# Designing a nanobody against a DUF1257 domain-containing protein from Leptolyngbyaceae

Target sequence: MPPRGHFSTLRTPITDPQLLILSLEQLGLTVEREGDVRGLGQTVKADVVAVLKGDYDIGWSRNADGGFDMIADLWGLSKFQNHEELIKSIYSQYKQNASLI

Starting nanobody, numbered sequentially along the chain: EVQLAESGGGLVEPGGSLRLSCAASGRDISFDVMGWGRQAPGKQRELVATIDLLGETHYVDSVKGRFTISRDNAKNTVYLQMNSLKPEDTAVYYCNARFFDEETGLVNSWGQGTQVTVSS

Modelled complex:
């Protein structure tokens, strides 16, 4: 069988999509709204997508509680140290931006 | 902070079954990505199964159809049902939690492990 993506959903502390988008742009990332999140051999939809230069994107979608969950091919992402550091930078930037309000 | 306590390991004959349990404490794991990894002698630890907050499951190809991950959020516990066990499944099995912590960011936490040995 060909390999398939291992898309997983994680709850995040993100509640403001405008601040998320601002944070991604401040880090120099390309952002798509209502776009495709790339993973191994498949894609999934998300409300906000960070389009990365590699083979794996990161997405966020609003959950039932009004916040945002992260969706990504986490088995693929966890193989690369720089992707985990990018995720940490995104949330650090978001947290910094949220503190200025 | 999460503490993960694995149990259910042991010695079993090829073709047999075991059920591993992971009792979590210190946080509610209902919204985390939970999983199981294993480390055979002389090898690196590998993920074998994950389950996310929506109940979506993933498996490494070598265990597909034989292993089933599940969770009981009311008991804050994750399970791995292992059927049709093979000598190649012999390893220390570790519970895994991945989640966001407000102060430290993305956390990837592992338990202490439980030994599974499959031999005649």
């Amino acid at each position: 069988m060909p390999p398939r993506g291992h898309f997983s959903t994680l709850r995040t502390p993100i509640t403001d999509p405008q601040l998320l988008i601002l944070s991604l742009e401040q880090l120099g990332l390309t952002v798509e709204r209502e776009g495709d999140v790339r993973g191994l051999g498949q894609t999934v939809k998300a409300d906000v997508v960070a389009v990365l230069k590699g083979d794996y994107d990161i997405g966020w979608s609003r959950n039932a509680d009004g916040g945002f969950d992260m969706i990504a091919d986490l088995w693929g992402l966890s193989k690369f140290q720089n992707h985990e550091e990018l995720i940490k930078s995104i949330y650090s930037q978001y947290k910094q931006n949220a503190s200025l309000i | 902070e999460v503490q993960l306590a694995e149990s259910g390991g042991g010695l079993v004959e090829p073709g047999g079954s075991l059920r591993l349990s992971c009792a979590a404490s210190g946080r509610d794991i209902s919204f985390d990505v939970m999983g199981w990894g294993r480390q055979a002698p002389g090898k690196q630890r590998e993920l074998v199964a994950t389950i996310d907050l929506l109940g979506e499951t993933h498996y490494v190809d070598s265990v597909k159809g034989r292993f089933t991950i599940s969770r009981d959020n009311a008991k804050n516990t994750v399970y791995l049902q292992m059927n049709s066990l093979k000598p190649e499944d012999t390893a220390v099995y570790y519970c895994n939690a991945r989640f966001f912590d407000e102060e430290t960011g993305l956390v990837n936490s592992w338990g202490q492990g439980t030994q599974v040995t499959v031999s005649s």

All structures and binding outcomes here are predictions drawn from modeled complexes, not measurements.

## Trial 1: F31Y

Once F31Y is made in CDR1, the predicted interaction is about as good as in the starting design, which remains the working design. Both rings lie against target R11. Y31 adds a main-chain hydrogen bond to R11, but such a bond needs no tyrosine hydroxyl.

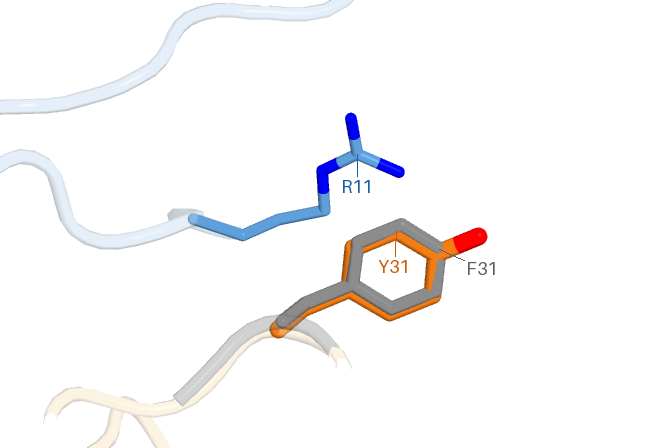
F31Y beside target R11, with the old side chain gray, the new one orange and target residues blue. The close-ups each come from a single predicted structure, whose polar contacts are dashed; only those that persist from model to model count as bonds in the text.

## Trial 2: T50P

With T50P in CDR2, the target is predicted to be engaged less well, so T50 stays. Threonine both touches and hydrogen-bonds to target W75, whereas proline only touches it. Binder H58 and V60 also lose W75, suggesting a disturbance of the whole cradle around that tryptophan, despite a new contact between binder V33 and target S8.

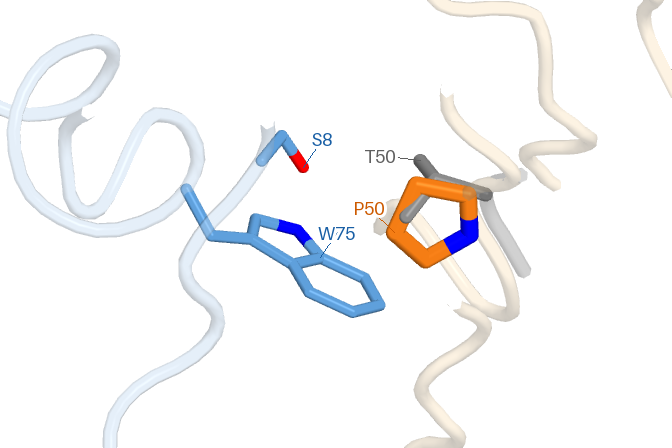
T50P with target S8 and W75.

## Trial 3: D52S

The D52S change in CDR2 seems to hurt predicted binding badly and is dropped. D52 sits against S8 and T9 on a target strand and hydrogen-bonds to the T9 backbone. The shorter serine only grazes T9, and binder T50 loses its bond to target W75. In this setting, aspartate appears to hold CDR2 in position.

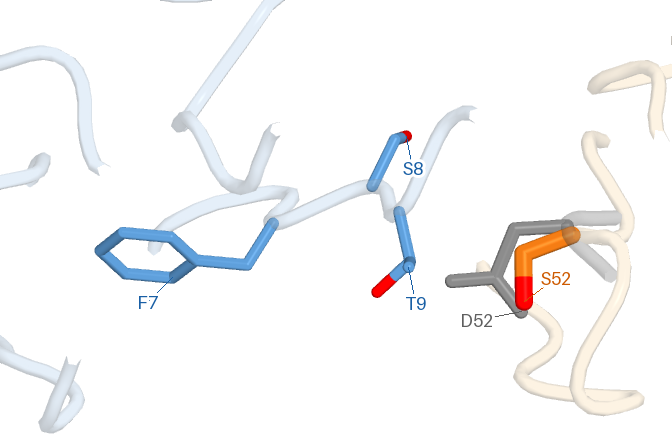
D52S with target F7, S8 and T9.

## Trial 4: L53M and E56W

Once L53M and E56W are made in CDR2, the modeled interaction is severely undermined, and neither is kept. M53 retains leucine's contacts with target T9, L10 and R11 and adds D69. E56 only brushes target F7, and W56 finds no stable partner. These contacts explain little of the loss.

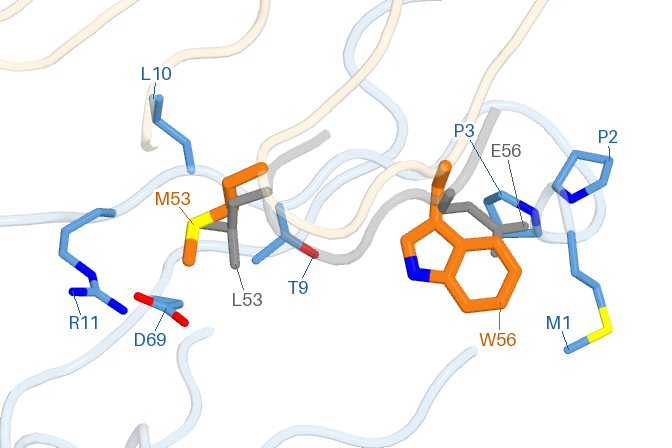
L53M and E56W with target M1–P3, T9–R11 and D69.

## Trial 5: L53I and H58R

With L53I and H58R in CDR2, predicted engagement is far worse, and both are discarded. Isoleucine, branching closer to the backbone, keeps target T9 but loses L10 and R11. R58 still lies against target H6 and W75, but trades histidine's hydrogen bond to the F7 backbone for a salt bridge with D73. Either replacement could be responsible, and both loosen contact with the same strand.

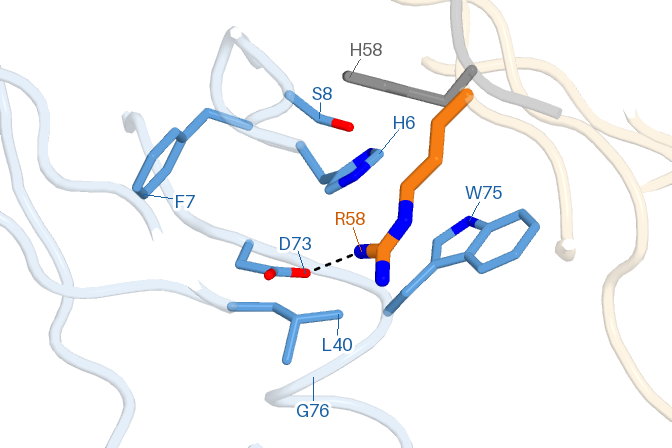
H58R with target H6–S8, L40, D73, W75 and G76.

## Trial 6: L54S

The L54S change in CDR2 seems to do little to predicted binding, and L54 stays. Leucine rests on target T9, while serine makes no lasting contact, so this patch of packing is probably dispensable.

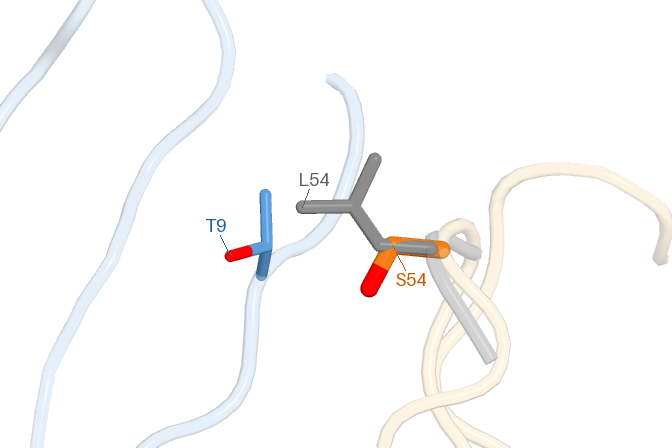
L54S beside target T9.

## Trial 7: E103Y

Once E103Y is made in CDR3, the predicted interaction is weakened, so E103 stays. Glutamate skims target K95, whereas tyrosine skims Y91 and offers the lysine no opposite charge. Elsewhere, binder V33 gains target S8 and binder R98 bonds to the target L74 backbone. However, the T50 bond and V60 contact to target W75 disappear, and binder K64 approaches the like-charged target R4, suggesting a less favorable seating overall.

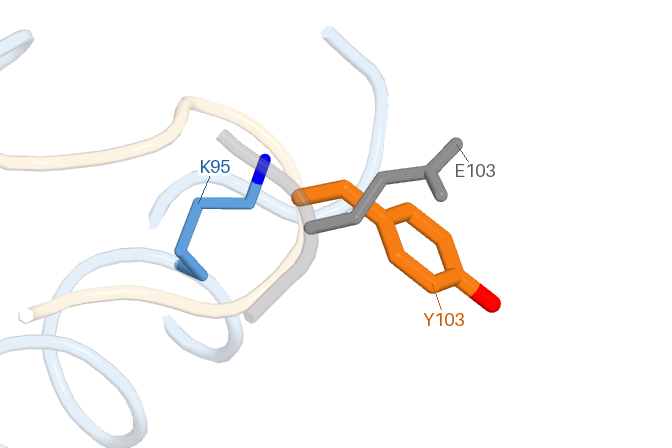
E103Y with target K95.

## Trial 8: F31V

With F31V in place, the target is predicted to be engaged about as well as by the working design, which is unchanged. Valine still meets target R11, and binder L106 picks up target E84. Position 31 apparently needs no aromatic ring.

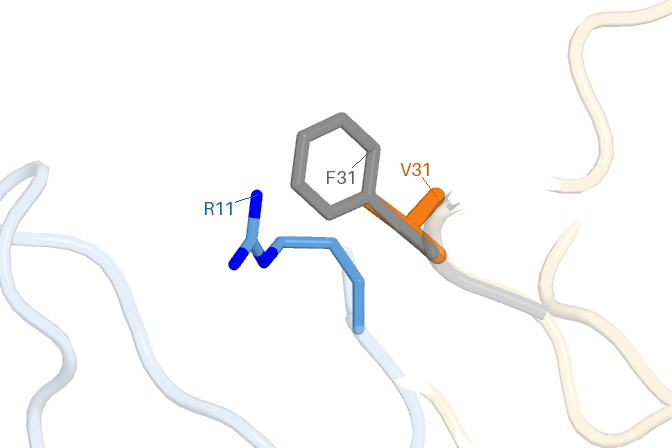
F31V beside target R11.

## Trial 9: D52K and Y59G

The D52K and Y59G changes in CDR2 seem to hurt predicted binding greatly, and neither is kept. The complex cannot be modeled confidently. Lysine puts a long cation where aspartate bonded to the target T9 backbone. Y59 hardly meets target H6 and W75, but glycine there could loosen the nanobody's own structure.

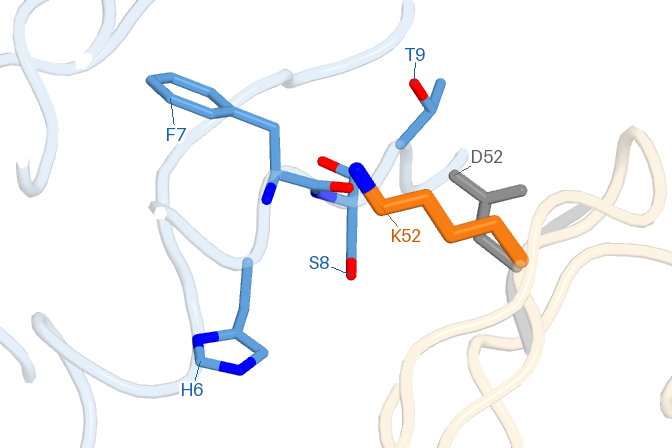
D52K laid onto the earlier design's pose, with target H6–T9.

## Trial 10: F100Y and L106T

Once F100Y and L106T are made in CDR3, the predicted interaction is badly undermined, and both are dropped. No reliable pose emerges. F100 occupies a largely hydrophobic patch of target L10, T12, P13, M70, I87 and Y91, and binder L106 also leans on I87. Each replacement brings a hydroxyl to this surface, which may be costly to bury.

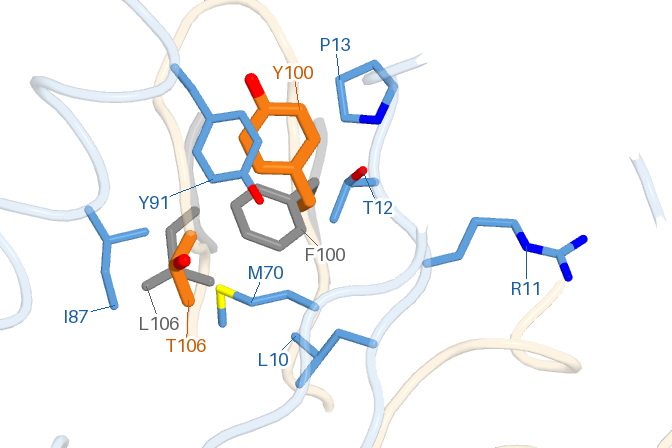
F100Y and L106T laid onto the earlier design's pose, with target L10–P13, M70, I87 and Y91.

## Trial 11: D52T and L106I

With D52T and L106I in place, predicted engagement is far worse, and the working design stands. Again the pose is uncertain. Threonine removes the carboxylate beside target T9, and isoleucine reshapes the side chain facing target I87. Both look conservative, but their effects cannot be separated.

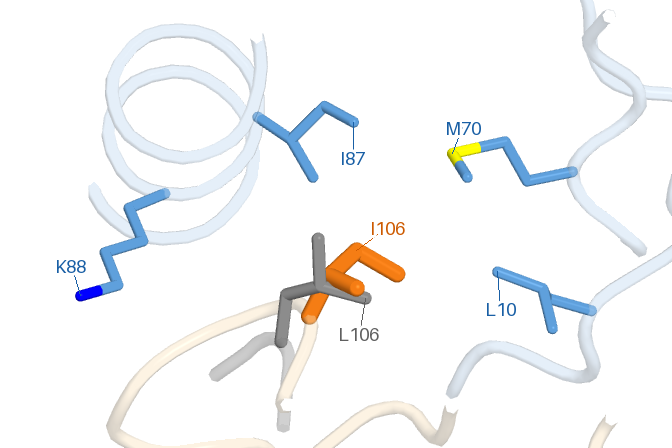
L106I with target L10, M70, I87 and K88.

## Trial 12: R98W

The R98W change in CDR3 seems to help predicted binding and enters the working design. Arginine makes only glancing contact with target L10, L74 and S78. Tryptophan settles against L74, S78 and E84, while binder V33 gains target S8. A broad, rigid ring probably covers this surface better than a flexible, charged chain.

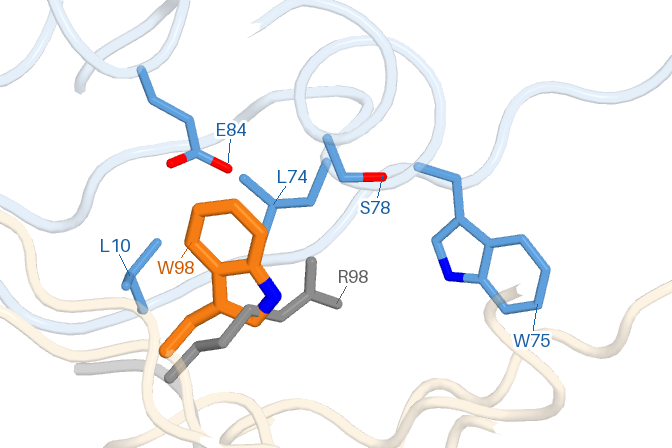
R98W with target L10, L74, W75, S78 and E84.

## Trial 13: F31Y and E103D

Once F31Y and E103D are made, the predicted interaction is essentially preserved, and neither is adopted. F31 now has the main-chain bond to target R11, and tyrosine keeps both bond and packing. E103 now makes a backbone hydrogen bond with target K95, which D103 scarcely reaches, at no evident cost.

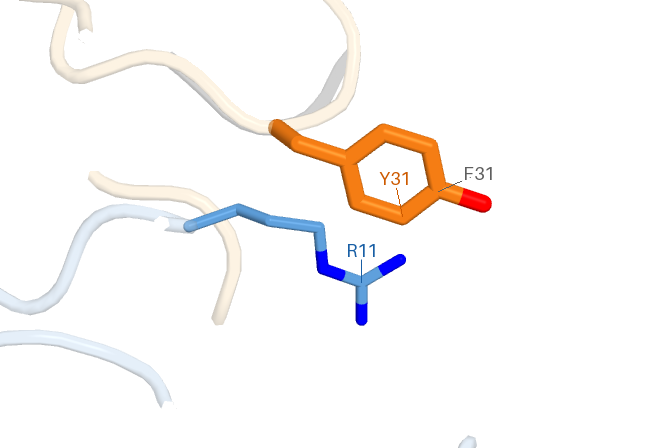
F31Y with target R11.

## Trial 14: H58W and E103Q

With H58W and E103Q in place, the target is predicted to be engaged less well, and both are discarded. Q103 keeps the backbone bond with target K95 but lacks the charge. W58 retains target H6 but loses W75 and the bond to F7, while the T50 bond and V60 contact to W75 also vanish. That points toward the bulkier ring, though it is not tested alone.

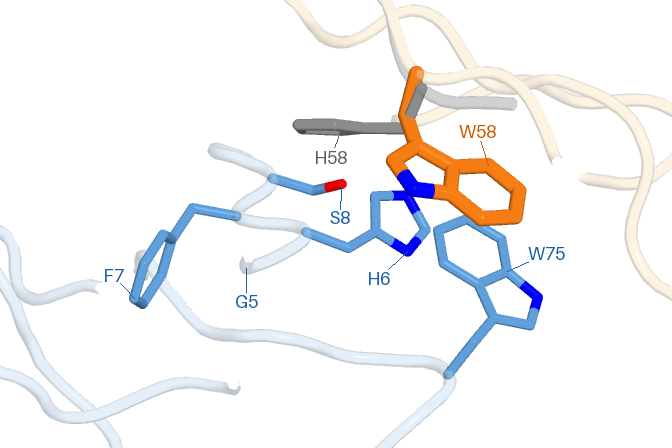
H58W with target G5–S8 and W75.

## Trial 15: F31G and E102I

The F31G and E102I changes seem to help predicted binding, and both join the working design. Glycine gives up packing on target R11 but keeps the main-chain bond. In CDR3, E102 makes backbone hydrogen bonds with target Y91 and K95, and I102 keeps only the first. The contacts do not explain the gain or show which replacement supplies it.

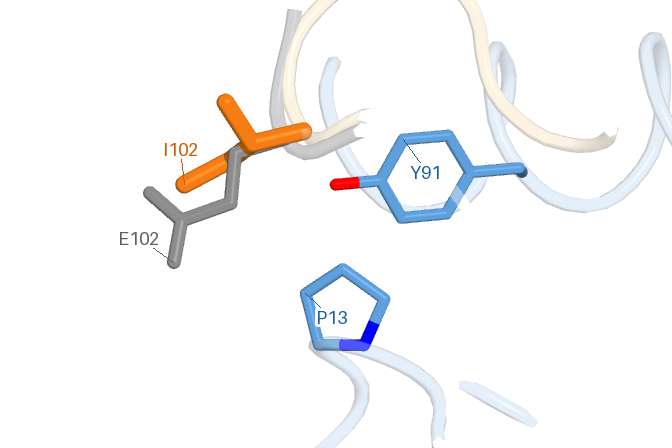
E102I with target P13 and Y91.

## Trial 16: D52S and F100V

Once D52S and F100V are made, the predicted interaction holds about level, so the working design is unchanged. S52 packs against target S8 and T9 without aspartate's hydrogen bond, and binder E56 now bonds to T9, perhaps compensating. The need for aspartate thus appears to depend on context.

V100 keeps target L10, T12, P13 and Y91 but gives up M70 and I87. Binder I102 trades its backbone bond for packing on P13 and Y91, while binder W98 loses target E84 and binder E103 loses its bond with target K95.

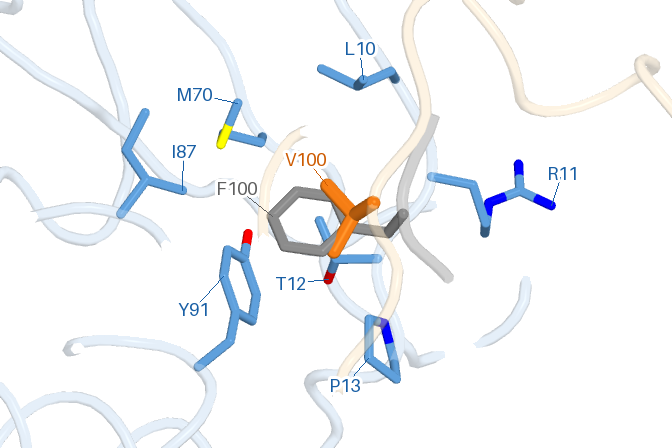
F100V with target L10–P13, M70, I87 and Y91.

## Trial 17: F100V and E103D

With F100V and E103D in place, the target is predicted to be engaged better, and both are carried forward. Valine again covers less of the hydrophobic patch, and binder W98 again loses target E84. Binder I102 exchanges its backbone bond for packing on target P13, Y91 and K95, and D103 replaces a backbone bond with a salt bridge to K95. The smaller valine may let CDR3 settle differently, bringing aspartate within reach of the lysine, but neither replacement is tested alone.

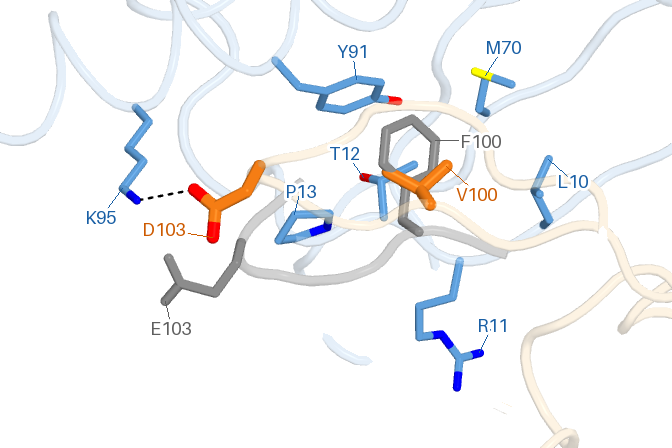
F100V and E103D with target L10–P13, M70, Y91 and K95.

## Trial 18: F99W and I102L

The F99W and I102L changes in CDR3 seem to do little to predicted binding and are not kept. Either ring at 99 only brushes target L10, and leucine meets target P13, Y91 and K95 just as isoleucine does. Binder D103 adds packing on K95, while binder L106 loses target M70.

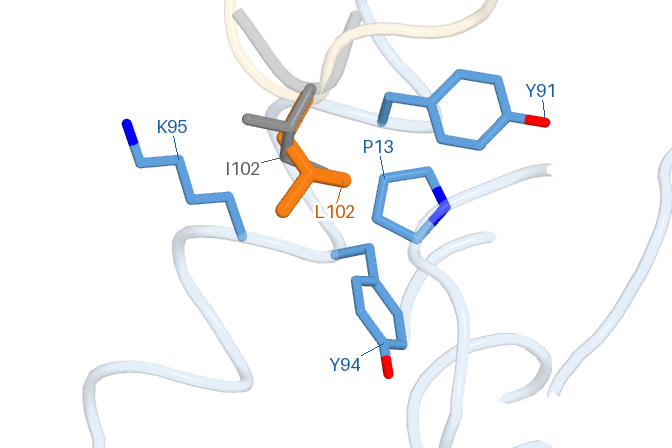
I102L with target P13, Y91, Y94 and K95.

## What this target wants from a binder

The best design comes from trial 17 and carries F31G, R98W, F100V, E102I and E103D. Its interface is modeled confidently, and it is predicted to bind far better than the starting nanobody.

Final sequence: EVQLAESGGGLVEPGGSLRLSCAASGRDISGDVMGWGRQAPGKQRELVATIDLLGETHYVDSVKGRFTISRDNAKNTVYLQMNSLKPEDTAVYYCNAWFVDIDTGLVNSWGQGTQVTVSS

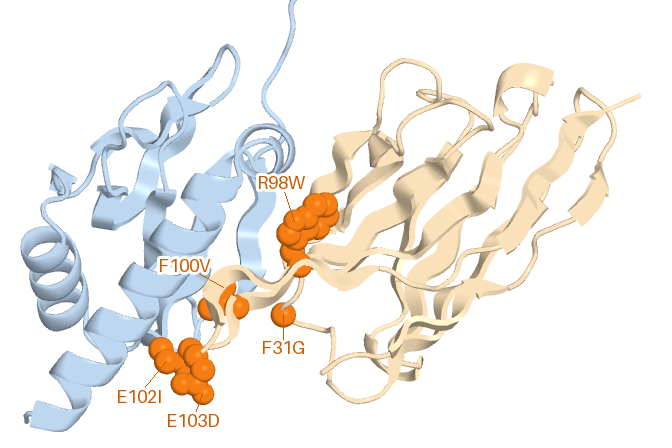
The final complex, with the target pale blue, the binder pale orange and side chains that differ from the start as orange spheres.

Along the target's H6–R11 stretch, the predictions favor hydrogen bonds to the backbone, supplied by binder H58, D52 and the main chains of L53 and G31. L53 also covers T9–R11, while the side chains at 31 and 54 appear dispensable. Target W75 is best cradled by binder L47, T50, H58 and V60, with threonine providing a hydrogen bond.

In CDR3, the predictions favor tryptophan at 98 against target L74, and a hydrophobic set: valine at 100 against target L10, T12, P13 and Y91, isoleucine or leucine at 102 against P13, Y91 and K95, and leucine at 106 against M70 and I87. In that setting, aspartate at 103 pairs with target K95.

They disfavor proline at 50, tyrosine at 103 and, in most settings tried, losing aspartate at 52. Replacing L53, H58 or L106, or putting tyrosine at 100, also fares poorly, though that evidence comes only from paired replacements.